# Side-chain substitutions in a minibinder for carboxymuconolactone decarboxylase

The target is carboxymuconolactone decarboxylase from Actinomycetes.

Target sequence: MTVETSLTPAVVDRAAGYRTLDEYQDEATQLAALPALERIAPGFPDWIVTSLFGGTYQRPGLTPAERQLVNIATLAVLGGVDPQLTGHIRSALRVGLSREQVVEVLVHQAPYIGAPKALAALRVAAATFEGLDAQ

Starting binder sequence: SPRDERVERVKRAAERLREAVENDEGVEENYIEYFRALWNFFKFLGEDDDDEGEEEISEAIDELREEVEELMAEYFERRQ

Co-folded model of the target and the binder:
């Protein structure tokens, strides 16, 4: 059990971060990118898991599903991060969101982020669903 | 103990990786196996009822991580 995590002067909870990551991604997915990432930026994957999943994900107030709605909307706004958006759509389904809910988030975003970014994000979602159906 | 077993798996995976680098064979596979062991160790860190020696073990693992990072940085430099 994590007693408490402070995101800014205190140590985040690494073990909780890795356990939380398991809720969102399987082991094969977690490990597949590591050789390339560790080659270019040693330790950065551990920093991401620790600071993100071991940090803000440990705060109360939002469910795993709610966090994924926020993440999907944010990644759609950023654009140019299709692998991350794909991964977060997969994670959203894993934590109980429906495909319809994922689509609704992106449709709802269109008046706020503009049609081009909303369409790009919807294409990523469609490709993600097609990939899951082919499995 | 389960923690001791996890520590030993990290050490053995690091040794296999070093051998793979020396032989220039199976490096990527052993790098993945090293991370599998290491990430599993991180996942259960702090969950044991017995805290004796945990800080010392964590420091030893951190030193091993630094050794592996140096090993791999050197390996990748030779291949540029």
């Amino acid at each position: 059990m994590t007693v408490e995590t402070s995101l800014t002067p205190a140590v985040v909870d690494r073990a909780a971060g890795y356990r939380t990551l398991d809720e969102y991604q399987d082991e094969a997915t977690q490990l597949a990118a590591l050789p390339a990432l560790e080659r270019i930026a040693p330790g950065f994957p551990d920093w991401i898991v620790t600071s993100l999943f071991g940090g803000t994900y440990q705060r109360p107030g939002l469910t795993p599903a709610e966090r994924q709605l926020v993440n999907i909307a944010t990644l759609a706004v950023l654009g140019g991060v299709d692998p991350q958006l794909t991964g977060h759509i997969r994670s959203a389904l894993r934590v109980g969101l429906s495909r319809e809910q994922v689509v609704e988030v992106l449709v709802h975003q269109a008046p706020y982020i503009g049609a081009p970014k909303a369409l790009a994000a919807l294409r990523v979602a469609a490709a993600t669903f097609e990939g899951l159906d082919a499995q | 103990s389960p923690r001791d077993e996890r520590v030993e798996r990290v050490k053995r995976a690091a040794e296999r990786l070093r051998e793979a680098v020396e032989n220039d064979e199976g490096v990527e596979e052993n790098y993945i196996e090293y991370f599998r062991a290491l990430w599993n160790f991180f996942k259960f860190l702090g969950e044991d009822d017995d805290d004796e020696g945990e800080e010392e073990i964590s420091e030893a693992i951190d030193e091993l991580r630094e050794e592996v990072e140096e090993l791999m940085a050197e390996y990748f430099e030779r291949r540029q």

All structures and binding outcomes here are computed predictions, not measurements.

## Charged and aromatic contacts on binder helices 2 and 3

Candidate 1. Would K43D be a step backward for this binder?

Prediction: Yes, binding worsens greatly. K43, on binder helix 2, forms a salt bridge with target D22, lies against target Y18 and R19, and makes a backbone hydrogen bond to R19. With aspartate, the binder has no reliable placement. A likely reason is that the reversed charge repels D22.

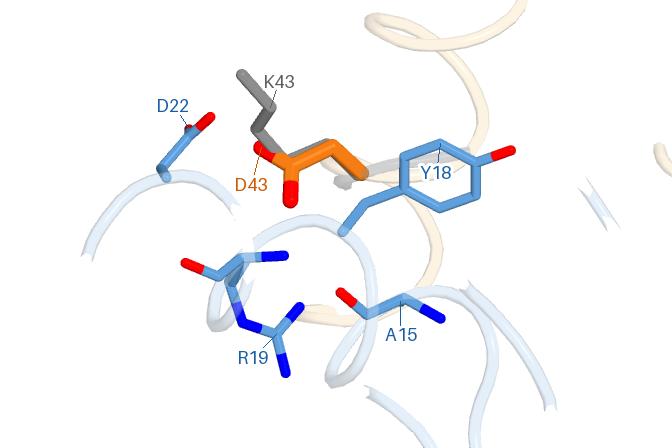
K43D laid onto the earlier pose near target A15, Y18, R19 and D22, with the old side chain gray, the new one orange and target residues blue. In every panel, a dashed line is a polar contact in that particular model; the discussion ignores those that don't recur across predictions.

Candidate 2. Could F76V boost affinity for the target?

Prediction: No, binding likely stays level. F76, on helix 3, rests against target R39, whereas valine makes no lasting contact. The binder shifts, bringing its Y31 to R39 and taking its I32 off target L31 and P35. The ring appears dispensable, but the starting design stays in place.

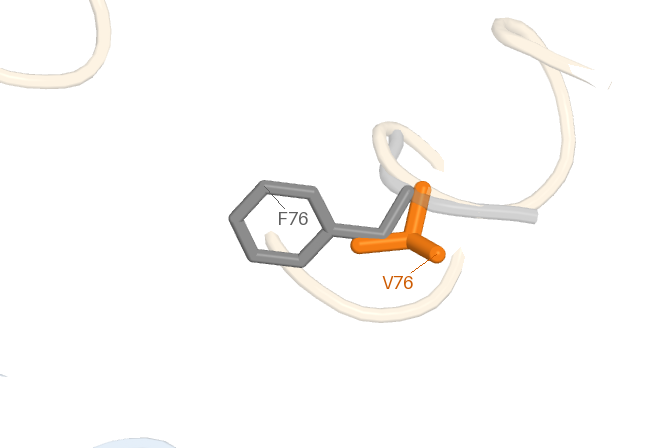
F76V, with the old binder laid onto the new pose and no target residue close enough to draw.

Candidate 3. Would R65M bind better or worse than the best design so far?

Prediction: Far worse. R65, on helix 3, pairs with target D46, although it also sits near the positive target R14. Methionine removes both charge interactions, and no dependable complex emerges. The attraction seems to outweigh the repulsion.

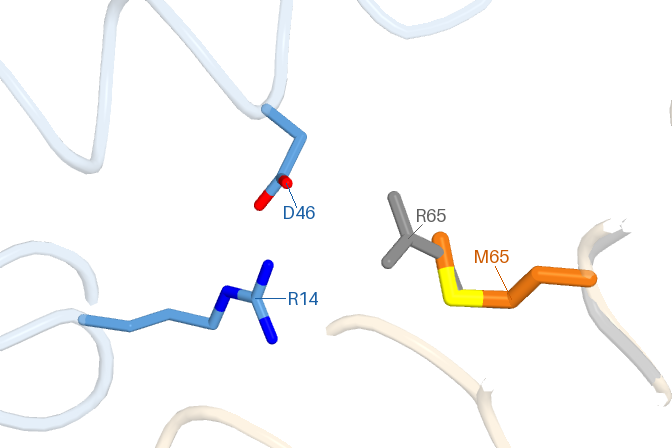
R65M laid onto the earlier pose, with target R14 and D46.

Candidate 4. Does F42D improve or worsen binding?

Prediction: It worsens it sharply. F42, on helix 2, lies against target R14 and Y18, and with aspartate the binding mode becomes uncertain. Even with an arginine nearby, a small acid probably cannot replace the ring's broad nonpolar surface.

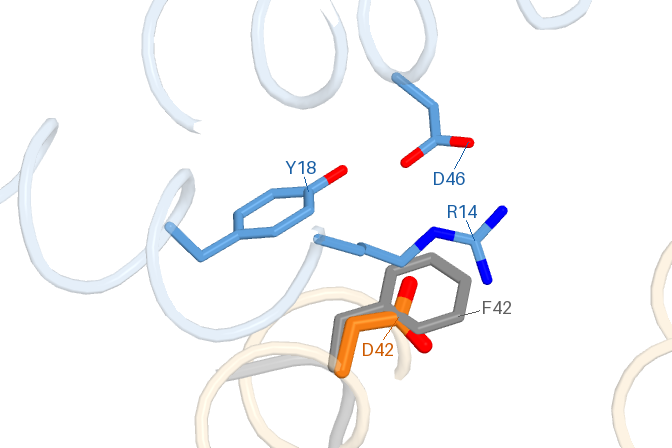
F42D laid onto the earlier pose, with target R14, Y18 and D46.

Candidate 5. Would F76D set this binder back?

Prediction: No, it is a step forward. Aspartate replaces the ring's contact with target R39 by a salt bridge. The binder shifts, adding contacts from its Y31 to R39 and from its F35 to target L31. Valine brings those same additions without benefit, so the charge pair is the likelier cause. F76D is carried forward.

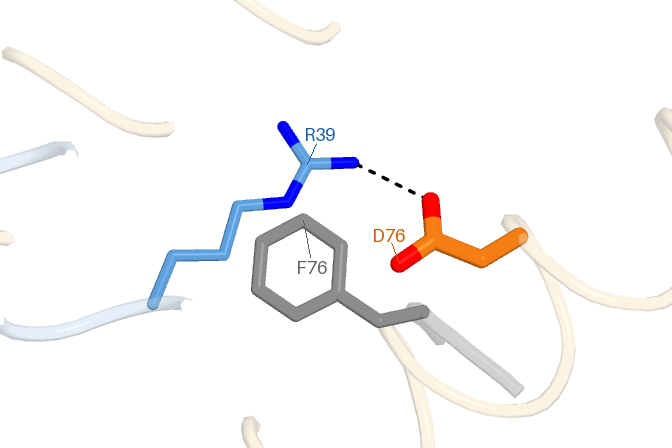
F76D beside target R39.

## The target surface from L31 to P45

Candidate 6. Could F35W strengthen binding?

Prediction: No, it likely reduces binding. F35, in the middle of helix 2, touches target L31, L34, P35 and E38. Tryptophan keeps the first three but loses E38, and the binder's W39, one turn away, loses its hydrogen bond to target Q30. Two bulky rings this close may fit the surface poorly.

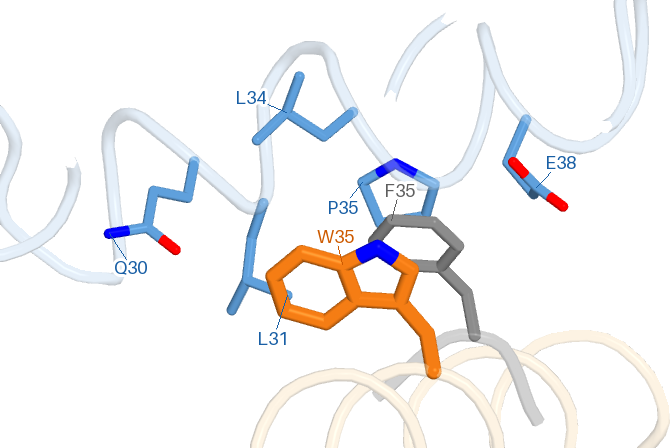
F35W with target Q30, L31, L34, P35 and E38.

Candidate 7. Would E69D bind better or worse than the best design so far?

Prediction: Neither; about the same. Both acids at this helix 3 position touch target P42, so the extra length of glutamate seems to matter little. The substitution is not kept.

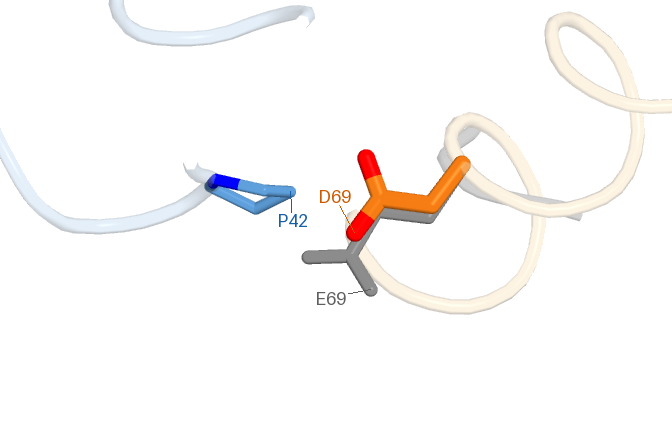
E69D beside target P42.

Candidate 8. Does Y31E help or harm binding?

Prediction: It harms it severely. Y31, on helix 2, lies against target P35 and R39 and hydrogen-bonds to the R39 backbone. The glutamate variant cannot be placed with confidence. An acid might in principle pair with R39, but apparently this does not make up for the lost ring and hydrogen bond.

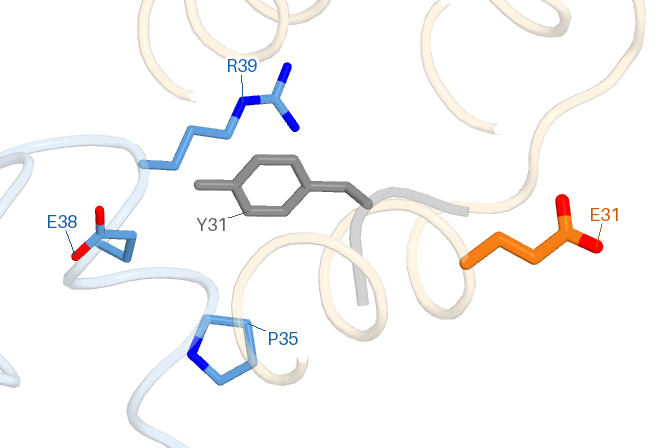
Y31E laid onto the earlier pose, with target P35, E38 and R39.

Candidate 9. Would W39L/E69D be a step backward?

Prediction: No, binding improves. The binder's W39 spreads over target Y18, L21, L34, P45, D46 and V49 and hydrogen-bonds to Q30, while leucine touches only Y18. Binder D69 keeps target P42 and now meets the like-charged E38. Along helix 2, R36 gains packing against target E27, F42 reaches target R14, and K43 regains its backbone hydrogen bond to target R19, though a few other contacts go.

Since E69D alone is neutral, the gain probably comes from W39L or from the combination. The smaller side chain may let the helix settle more comfortably. Both substitutions are carried forward with F76D.

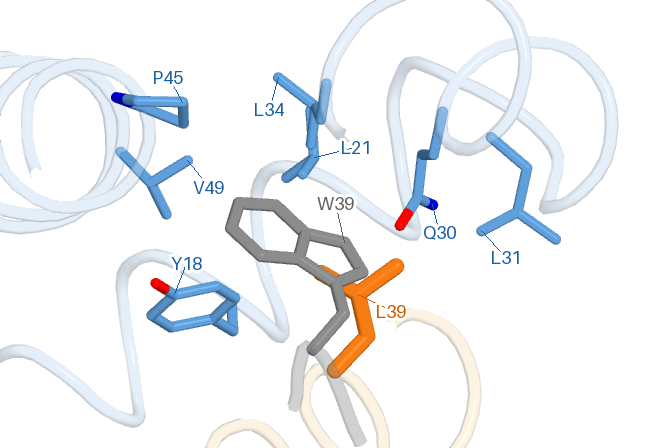
W39L with target Y18, L21, Q30, L31, L34, P45 and V49.

Candidate 10. Could I32W tighten binding?

Prediction: No, it likely weakens it. I32, on helix 2, touches target L31 and P35, but tryptophan reaches only L31. Farther along, binder K43 loses its contacts with target R19, while the binder's loop residue L45 gains contacts with target A15 and R19. The large ring may nudge the helix into a poorer position.

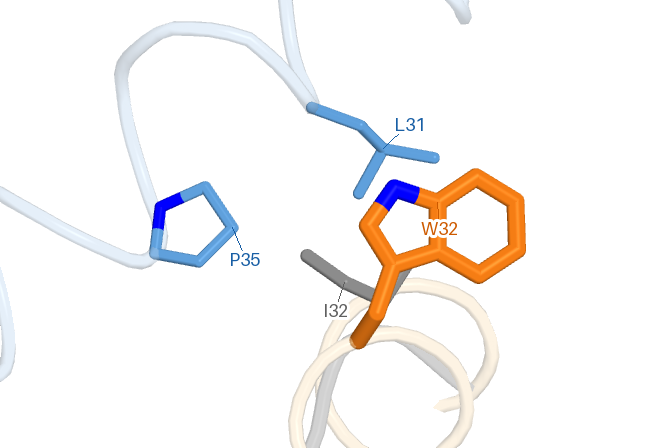
I32W with target L31 and P35.

Candidate 11. Would D69L bind better or worse than the best design so far?

Prediction: About the same. Leucine keeps the contacts with target E38 and P42 and removes a negative charge next to E38. That relief brings no evident gain, suggesting that the repulsion costs little. The binder keeps D69.

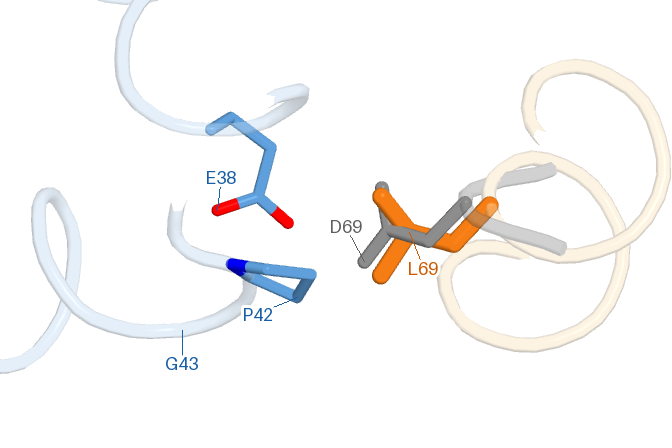
D69L with target E38, P42 and G43.

Candidate 12. Does I32V/F35A improve or worsen binding?

Prediction: It worsens it greatly. Valine keeps target P35 but loses L31, and alanine keeps target P35 and E38 but loses L31 and L34. Uncovering these leucines probably sacrifices hydrophobic packing, although the cost cannot be divided between the two substitutions.

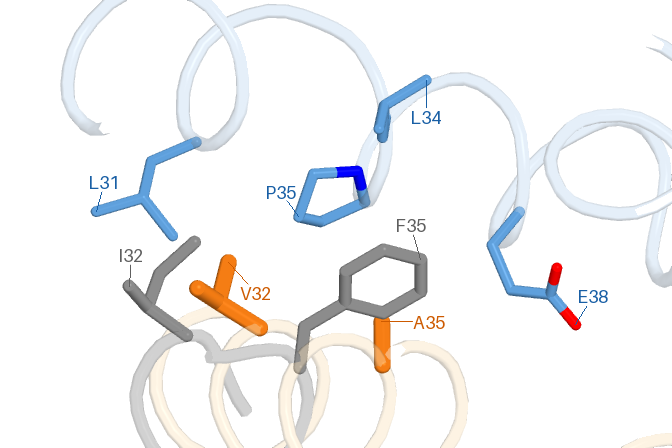
I32V/F35A with target L31, L34, P35 and E38.

## Along binder helix 2 and across to helix 3

Candidate 13. Would Y31L/K43Y be a setback?

Prediction: Yes, a large one. In the best design so far, Y31 touches target P35 and R39 and hydrogen-bonds to the P35 backbone, while K43 contacts target R19 and pairs with D22. The variant finds no convincing position on the target. Leucine lacks the ring and hydroxyl, and tyrosine lacks the positive charge, so either loss or both could be responsible.

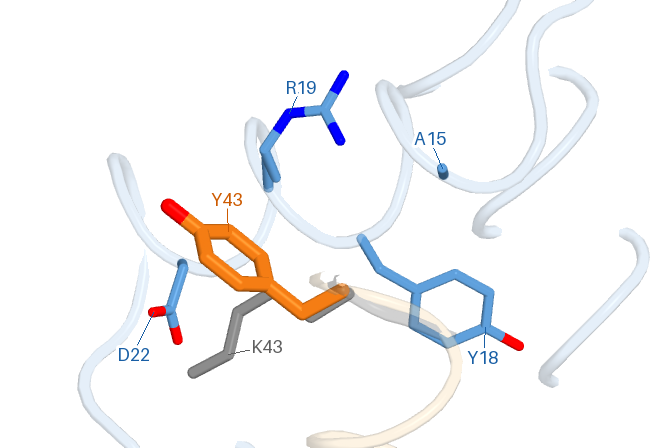
K43Y laid onto the earlier pose, with target A15, Y18, R19 and D22.

Candidate 14. Could R36E raise affinity?

Prediction: No, binding likely stays level. R36, on helix 2, forms a salt bridge with target E27 and lies against E27 and L31. Glutamate keeps the packing but puts like charges together. Packing may matter more than charge here, or a new backbone hydrogen bond from binder L45 to target R19 may compensate. R36 stays.

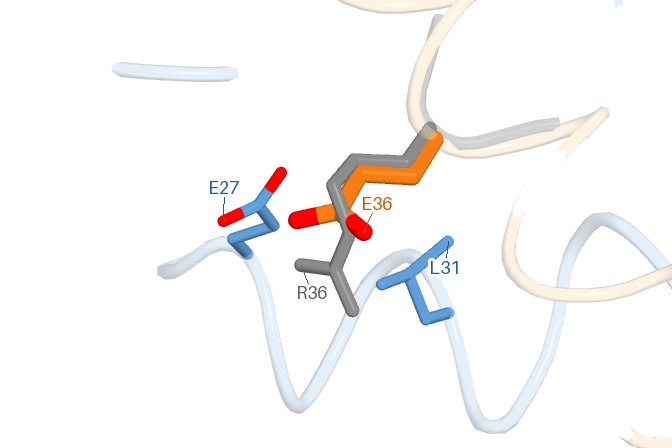
R36E with target E27 and L31.

Candidate 15. Would F35W, now alongside binder L39 and D69, bind better or worse than the best design so far?

Prediction: Better. Tryptophan gives up target L31 but keeps L34, P35 and E38, and binder D69 loses target P42. These contacts alone do not explain the gain. Unlike in candidate 6, however, the ring holds on to E38, perhaps because leucine at binder position 39 leaves it room. F35W is carried forward.

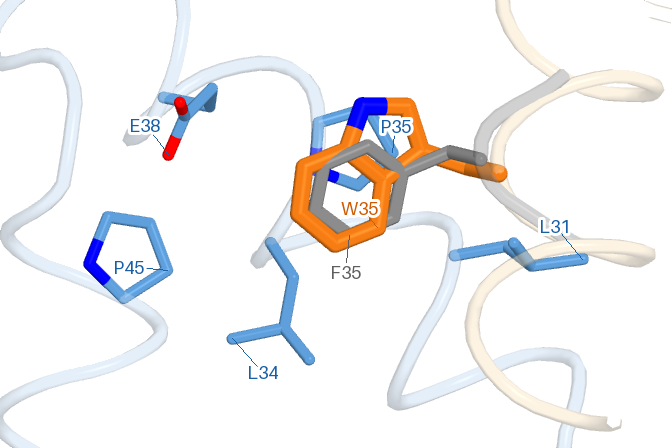
F35W with target L31, L34, P35, E38 and P45.

Candidate 16. Does R36H/M72E improve or worsen binding?

Prediction: It makes it far worse. Binder R36 contacts target E27 and L31, and M72, on helix 3, rests against target R39. With both replaced, no trustworthy complex forms. The tolerance for R36E casts some suspicion on M72E, but histidine has a different shape and neither substitution is tested alone.

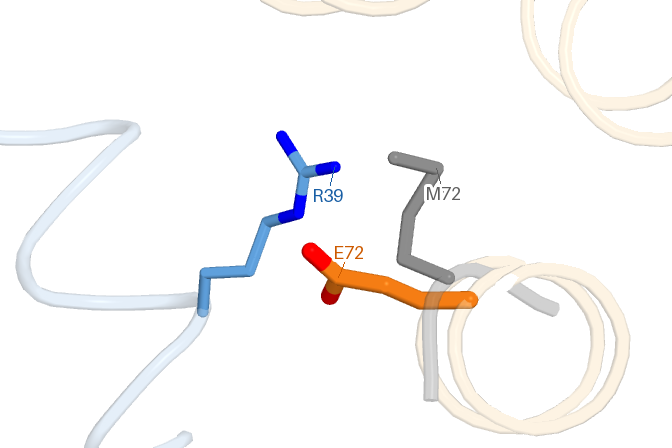
M72E laid onto the earlier pose, with target R39.

## The whole interface

The best design overall is candidate 15, which carries F35W/W39L/E69D/F76D. Its interface is modelled with confidence, and it is predicted to bind far better than the starting design.

Final binder sequence: SPRDERVERVKRAAERLREAVENDEGVEENYIEYWRALLNFFKFLGEDDDDEGEEEISEAIDELREEVDELMAEYDERRQ

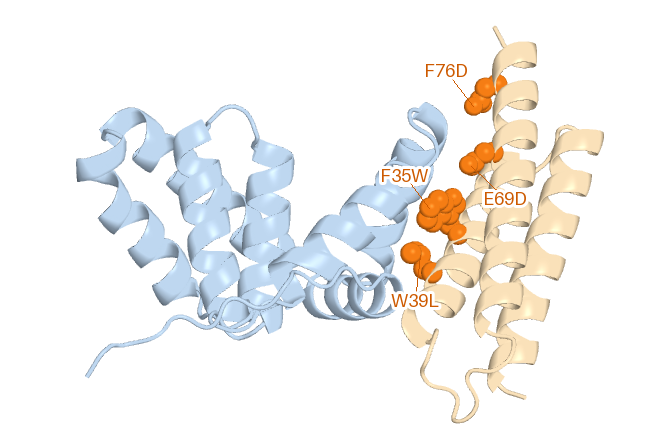
The final complex, with the target pale blue, the binder pale orange and side chains that differ from the start as orange spheres.

The predictions favor a binder whose helix 2 presents a nonpolar face of well-matched sizes. Y31 lies against target P35 and R39, I32 against target L31 and P35, and W35 against target L34, P35 and E38. L39 meets target Y18 and L31, and F42 meets target R14 and Y18. Sizes appear to be coupled, since tryptophan at binder position 35 helps in the design with L39 and hurts in the one with W39.

Around that face, the predictions favor complementary charges: K43 for target D22, D76 for target R39, and R65 for a target acid (D46 at the start, E38 in the final design). Binder position 69 accepts either acid or leucine, and position 36 accepts arginine or glutamate.

They disfavor acids at binder positions 31, 42 and 43, methionine at 65 and tryptophan at 32. Shrinking positions 32 and 35 together is also predicted to be costly, as are the pairs Y31L/K43Y and R36H/M72E.